Q: How does a small protein grip a surface where leucine, methionine and aromatic rings lie among arginines and lysines? It has to cover the oily groups while leaving the charges with water or a partner. The target posing this problem is an SCP2 domain-containing protein from Betaproteobacteria, and the design is a 70-residue minibinder.

Target: MNAFPELPWFRAYAAALEKDADFRANCRWFRGRVAFRVDGQACTVAFDDGMVTGVEEGMQGAEYVLSAPRSCWDRLLHADITLLRLYRAGELDIRGRNTEIMKNWKALFWIAEGMKLVAGSGRKD

Starting binder: MKKKRVYKITTKFKGGDSLSFTLTLDDDGNVTVEDEDGDVYTRYIDKESDEYKKFLRRIFDFNGNVERIS

This is the structural model for those sequences.
């Protein structure tokens, strides 16, 4: 079992996305580096044409930074709540060039939804 | 010469939520986004550049429903 938000967890995330038709359909055009910042810890996942092309510790080269406390991420992973709802509530912050964020909101939404794929593996229901 | 094109872009998400923003394009290459909270962000993109064409294509073709409002 890989512990969120450790690097091996994000490698499992990348593997899960490779097999997910909803992610591919909604993100096939997306290219960018997305950092997931959990309190003082971060990993960055690189995307190209709906594929994960890299997974790294830290935020180097991140074009989009999704930041929140651990408790907020736990809700995203395990509860029936979405990136959009957490963002609107001010609980999760999205940093980057604002015109690019607005342009790519659909992709960012599904990037976050993809995290639920890993959260559900080896777990509840 | 000083014409502006204003669009409302609406993206619908799984579960029924949607997000809207206003996109304003002027003749000078300014691209202005107004989010749902009324916060305004302006970026310049050279209208003769491939970046400008690509930016518009992605917004209009991939991010949701587009409504011209002026």
């Amino acid at each position: 079992m890989n512990a969120f938000p450790e690097l091996p967890w994000f490698r499992a995330y990348a593997a899960a996305l490779e097999k997910d038709a909803d992610f591919r359909a909604n993100c096939r055009w997306f290219r960018g580096r997305v950092a997931f910042r959990v309190d003082g810890q971060a990993c960055t996942v690189a995307f190209d044409d709906g594929m994960v092309t890299g997974v790294e510790e830290g935020m180097q080269g991140a074009e989009y930074v999704l930041s929140a406390p651990r408790s907020c991420w736990d809700r995203l992973l395990h509860a029936d709540i979405t990136l959009l709802r957490l963002y609107r509530a001010g609980e999760l912050d999205i940093r980057g060039r604002n015109t690019e964020i607005m342009k790519n909101w659909k992709a960012l939404f599904w990037i976050a939804e993809g995290m639920k794929l890993v959260a559900g593996s080896g777990r509840k229901d | 010469m000083k014409k502006k094109r204003v669009y409302k872009i609406t993206t619908k998400f799984k579960g029924g939520d949607s997000l809207s923003f206003t996109l304003t394009l002027d003749d000078d290459g300014n691209v202005t986004v107004e989010d749902e909270d009324g916060d305004v962000y302006t970026r310049y993109i050279d209208k003769e550049s491939d970046e400008y064409k690509k930016f518009l294509r992605r917004i209009f073709d991939f991010n949701g429903n587009v409504e011209r409002i002026s």

A: The binder sets four strands and a helix against this mostly helical site. All structures and effects here come from a structural model, so they are plausible but unconfirmed by measurement. Each trial makes substitutions in the parent, the best binder so far, and is compared with it.

Q: Trial 1 is F13L. In the first strand, F13 rests against target L84, W105 and F109. Can leucine stand in?

A: Predicted binding is much weaker, with no reliable bound structure. The smaller side chain may fill this hydrophobic patch too poorly in this parent.

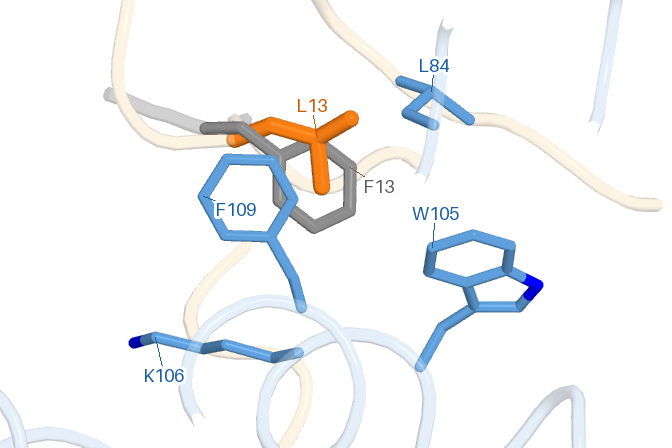
F13L overlaid on the parent's pose by target L84, W105 and F109, with the old side chain gray, the new orange and the target blue. Here and below, any dashes link polar atoms that lie close in one sampled model; the description keeps to bonds found in a majority of the models.

Q: Trial 2 is F13W/F21L/Y41Q. Besides F13 on its patch, F21 touches target M102, and Y41 target N98. What happens?

A: It ranks much worse. Its placement is uncertain, so enlarging one ring cannot be separated from removing the others.

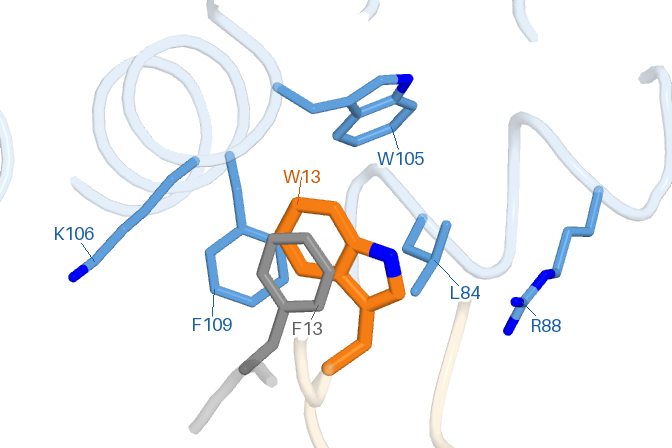
F13W overlaid on the parent's pose by target L84, W105 and F109.

Q: And trial 3, F13L/V31I/K54R? Unlike F13, binder V31 and K54 have no lasting target contact.

A: It is predicted to bind much more weakly and has no dependable pose. The two conservative additions do not rescue F13L.

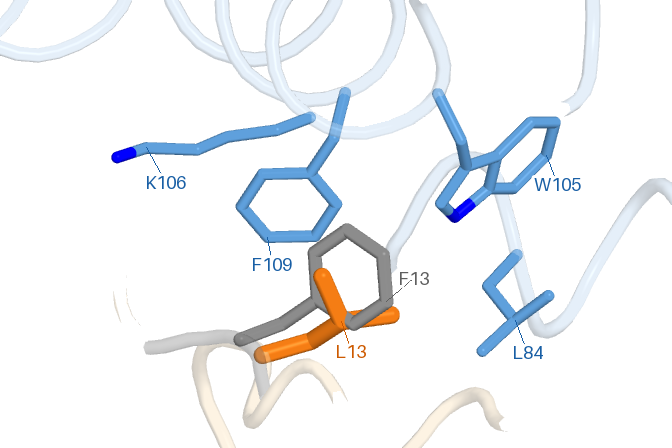
F13L with target L84, W105, K106 and F109.

Q: What about trial 4, F13L/D17E/F55Y? D17 forms a salt bridge with target R85, and F55, on the helix, meets target T99 and K103.

A: This also ranks much worse, with no clear pose. F13L alone does similar harm, so little is learned about its companions.

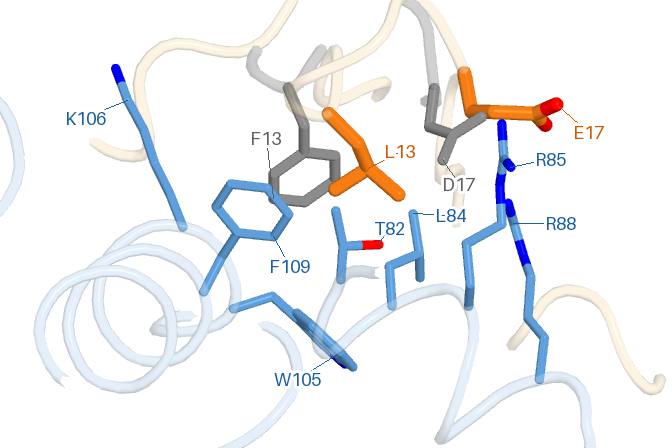
F13L/D17E overlaid on the parent's pose by target L84, R85 and W105.

Q: Trial 5 is L19I/E36R/Y41F/R43V. L19 touches target L84 and W105, and Y41 target N98. E36 pairs with target R88, and R43 with target E100 while lying against target R97.

A: Predicted binding is weaker, and the complex is unresolved. Giving up both salt bridges and putting arginine near target R88 could explain it.

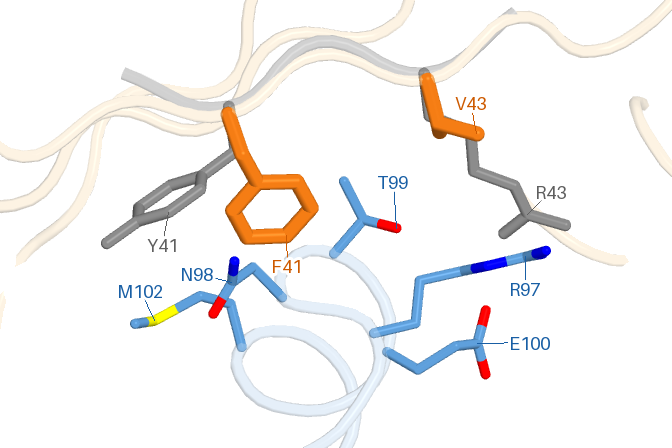
R43V/Y41F overlaid on the parent's pose by target R97, N98 and E100.

Q: How does trial 6, K14W/D17E/F21V, fare? The old residues meet target W110, R85 and M102, respectively.

A: It is predicted to impair binding greatly. No trustworthy pose emerges, though valine's short reach toward target M102 is one possible cause.

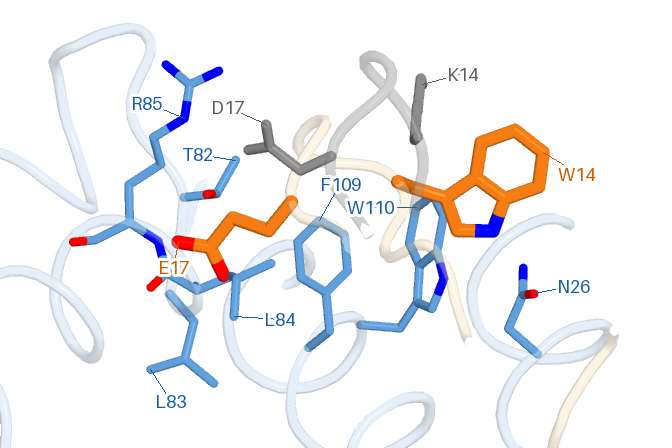
K14W/D17E overlaid on the parent's pose by target R85, F109 and W110.

Q: Trial 7 is Y41K alone, replacing the fourth-strand ring that lies on target N98.

A: It ranks much worse and has no settled placement. Losing the ring's flat surface may matter, as may adding positive charge near target R97.

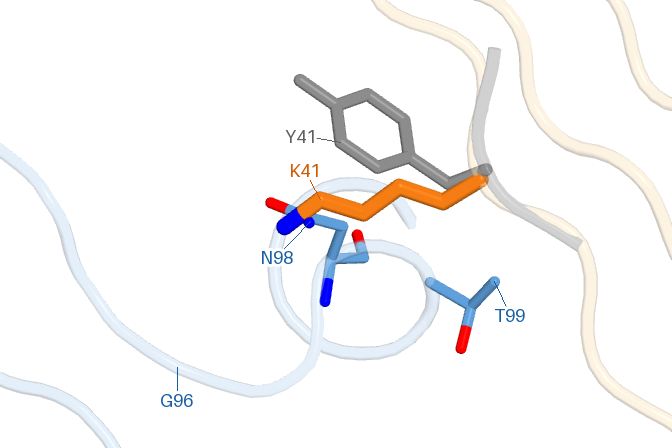
Y41K overlaid on the parent's pose by target G96, N98 and T99.

Q: Trial 8 is K14Q/F21W/F55A/F62K. On the target, K14 touches W110, F21 touches M102, F55 covers T99 and K103, and F62 meets W29.

A: Predicted binding is much weaker, without a reliable pose. Stripping two rings from the binder's helix probably costs packing, but neither is tested alone here.

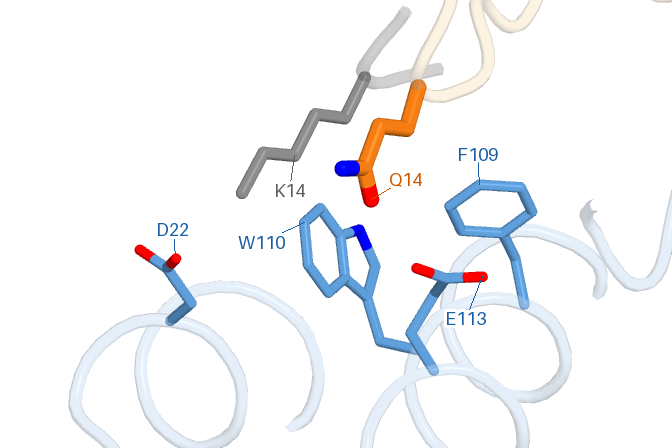
K14Q overlaid on the parent's pose by target F109, W110 and E113.

Q: What of trial 9, F13Y/S18Q/V31T/Y41N? It alters the rings at the hydrophobic patch and target N98, the noncontacting V31, and S18, whose backbone hydrogen-bonds to target R88.

A: It ranks worse. The bound arrangement is too uncertain for contacts to explain why.

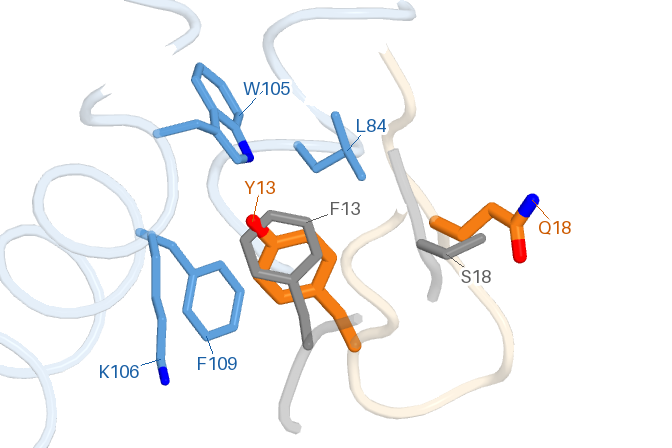
F13Y/S18Q with target L84, W105, K106 and F109.

Q: Trial 10 is F13V/K14N/Y41L, at the contacts with the hydrophobic patch, target W110 and target N98.

A: The variant is predicted to bind much more weakly, with no defined pose. All three side chains shrink, which may leave too little surface in contact.

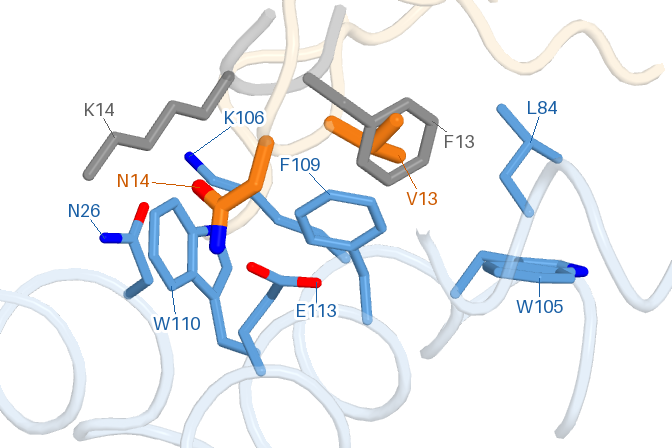
F13V/K14N overlaid on the parent's pose by target L84, W105, F109 and W110.

Q: Trial 11 is R58V. On the helix, R58 lies against target W29 and K103 and hydrogen-bonds to the W29 backbone. What does valine do?

A: It is predicted to bind much more tightly and becomes the parent. V58 touches both target residues but loses the hydrogen bond. Removing a positive charge beside target K103 probably outweighs that loss, and a compact side chain has less flexibility to surrender on binding.

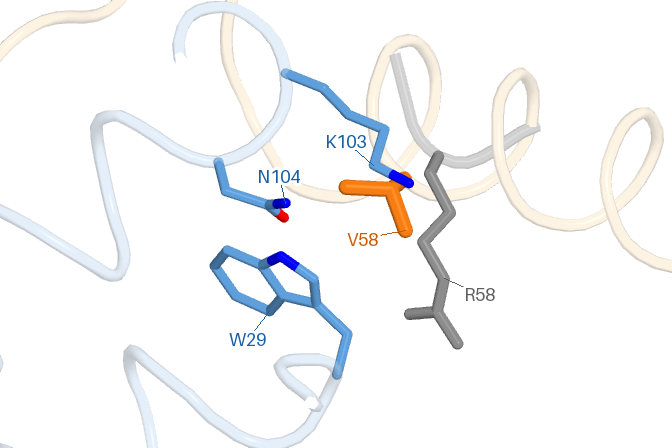
R58V with target W29, K103 and N104.

Q: Trial 12 is E36R/Y41K/R43M/V58I. E36 and R43 pair with target R88 and E100, Y41 touches target N98, and V58 meets target W29 and K103.

A: It ranks much worse and cannot be placed reliably. Lost salt bridges and new cations near target arginines are plausible causes, so isoleucine itself cannot be judged.

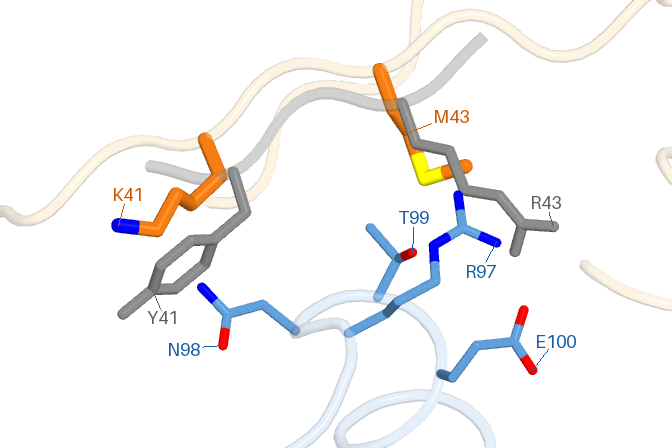
R43M/Y41K with target R97, N98, T99 and E100.

Q: Trial 13 is F62N. In this parent, F62 rests on target R28 and W29.

A: Predicted binding is essentially unchanged, and the parent stays. N62 keeps only the contact with target W29, which suggests the ring is dispensable here.

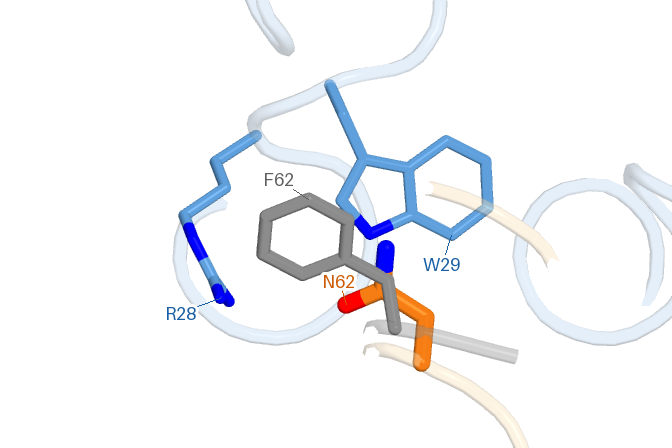
F62N with target R28 and W29.

Q: And trial 14, F13Y/E36L/Y41D/F55W? F13 covers the hydrophobic patch, E36 pairs with target R88, Y41 meets target N98, and F55 lies on target T99 and K103.

A: It ranks worse, despite new contacts. Y13 keeps the patch, and W55 adds a hydrogen bond to target E100. D41 forms a salt bridge with target R97 and hydrogen bonds with target N98 and T99, while binder D35 and T42 gain hydrogen bonds nearby. L36, however, only grazes target R88. That lost salt bridge, or the cost of taking polar groups out of water, may outweigh the gains.

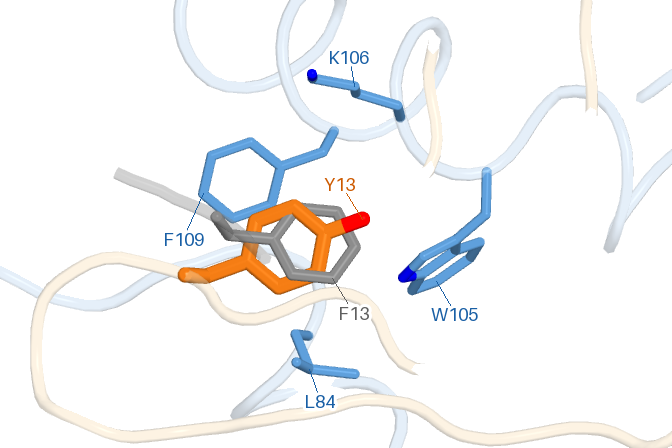
F13Y with target L84, W105, K106 and F109.

Q: Trial 15 is D17A/F21V/F55L/F62M. On the target, D17 pairs with R85, F21 meets M102, F55 covers T99 and K103, and F62 touches R28 and W29.

A: Together they are predicted to impair binding severely, leaving no dependable pose. Removing an acid and three rings probably sacrifices both charge pairing and packing.

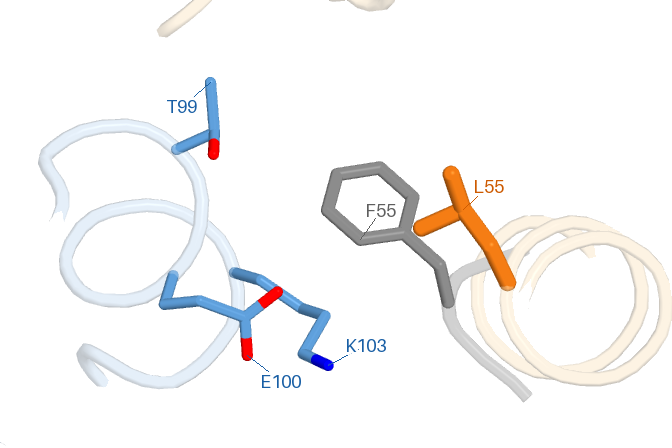
F55L overlaid on the parent's pose by target T99, E100 and K103.

Q: Trial 16 is F13Y/S18F/E36D/E51Q. F13 sits on its patch, S18 and E36 both engage target R88, and E51 has no steady partner.

A: Predicted binding is much weaker, and the placement is unclear. A shorter acid may reach target R88 poorly, but no single cause is isolated.

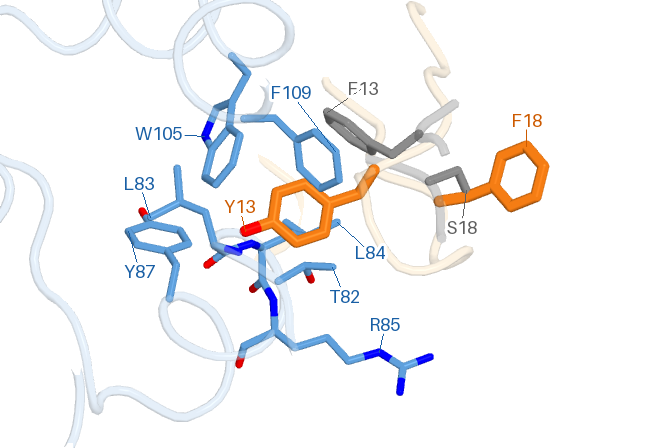
F13Y/S18F overlaid on the parent's pose by target L84, R85, Y87 and W105.

Q: Trial 17 is T11I/F13L/D17E. T11 touches target K106, F13 covers target L84, W105 and F109, and D17 pairs with target R85.

A: It ranks better and becomes the parent. I11 stays on target K106, and L13 reaches that lysine while keeping the patch. E17 trades the salt bridge for a hydrogen bond to target T82 and packing against target T82, L84 and R85. Binder R57 takes over from V58 against target W29.

F13L/D17E also appears in trial 4, which ranks much worse, so context matters. R58V may secure the complex enough to tolerate leucine, or I11 may supply extra nonpolar surface. No one substitution can take the credit.

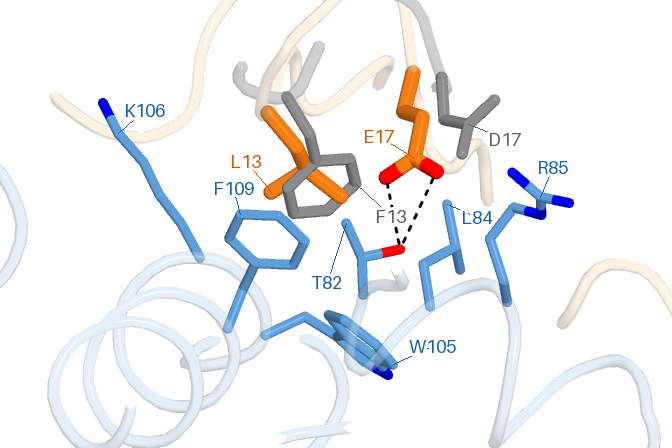
F13L/D17E with target T82, L84, R85, W105, K106 and F109.

Q: Trial 18 is G15P/S18T/L19F/F21Y. G15 is a loop residue without a stable target contact, and the S18 backbone bonds to target R88. L19 touches target L84 and W105, and F21 target M102.

A: The set is predicted to improve binding and is kept. F19 retains the old contacts and extends to target M102, while Y21 lies against that methionine and hydrogen-bonds to its backbone. T18 preserves the backbone bond, and binder E17 leaves target L84. P15 has no steady contact but may stiffen the loop. Fuller packing and the new hydrogen bond probably help, though their shares are unknown.

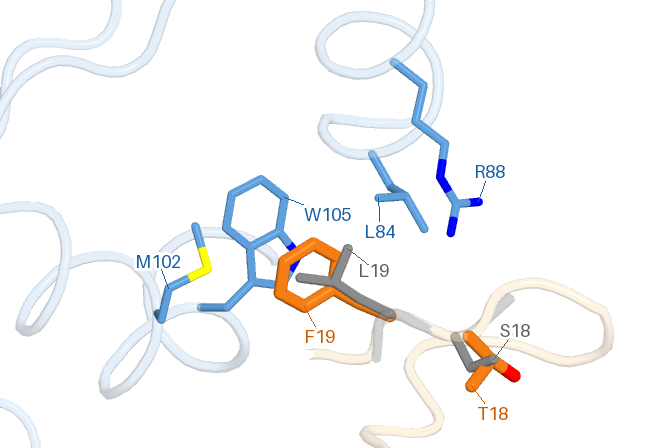
L19F/S18T with target L84, R88, M102 and W105.

Q: Which design is best overall?

A: The one from trial 18, which ranks much better than the start and carries T11I/F13L/G15P/D17E/S18T/L19F/F21Y/R58V.

Final binder: MKKKRVYKITIKLKPGETFSYTLTLDDDGNVTVEDEDGDVYTRYIDKESDEYKKFLRVIFDFNGNVERIS

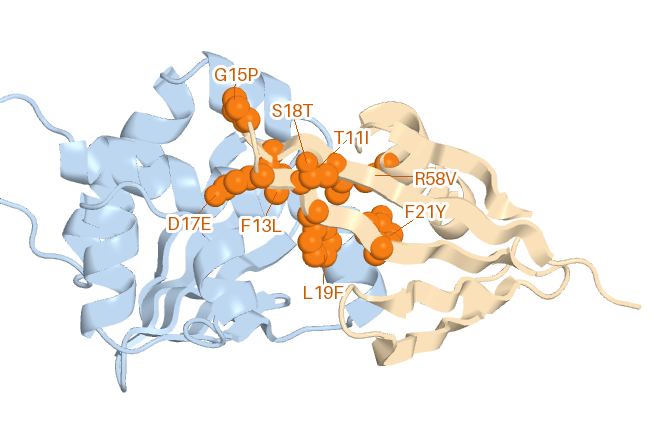
The final complex, with the target pale blue, the binder pale orange and side chains differing from the start as orange spheres.

Q: What does this target want from a binder?

A: The predictions favor a nonpolar center, with binder I11, L13 and F19 covering target L84, M102, W105, K106 and F109, and Y21 offering a ring and a hydroxyl to target M102. At binder position 58, beside target K103, they favor small, neutral valine over arginine, the clearest single gain.

Around that center, they favor complementary charges. In the confidently modelled final complex, binder E17 and E36 pair with target R85 and R88, and binder K14 and R43 with target E113 and E100. Binder Y41 and F55 remain aromatic, whereas position 62 tolerates asparagine.

They disfavor lysine at binder position 41. Replacing E36 or shrinking the rings at binder positions 21 and 55 also accompanies weaker predicted binding, though only in combinations. Leucine at position 13 appears to need support from the rest of the interface, and extra hydrogen bonds alone do not ensure a better rank.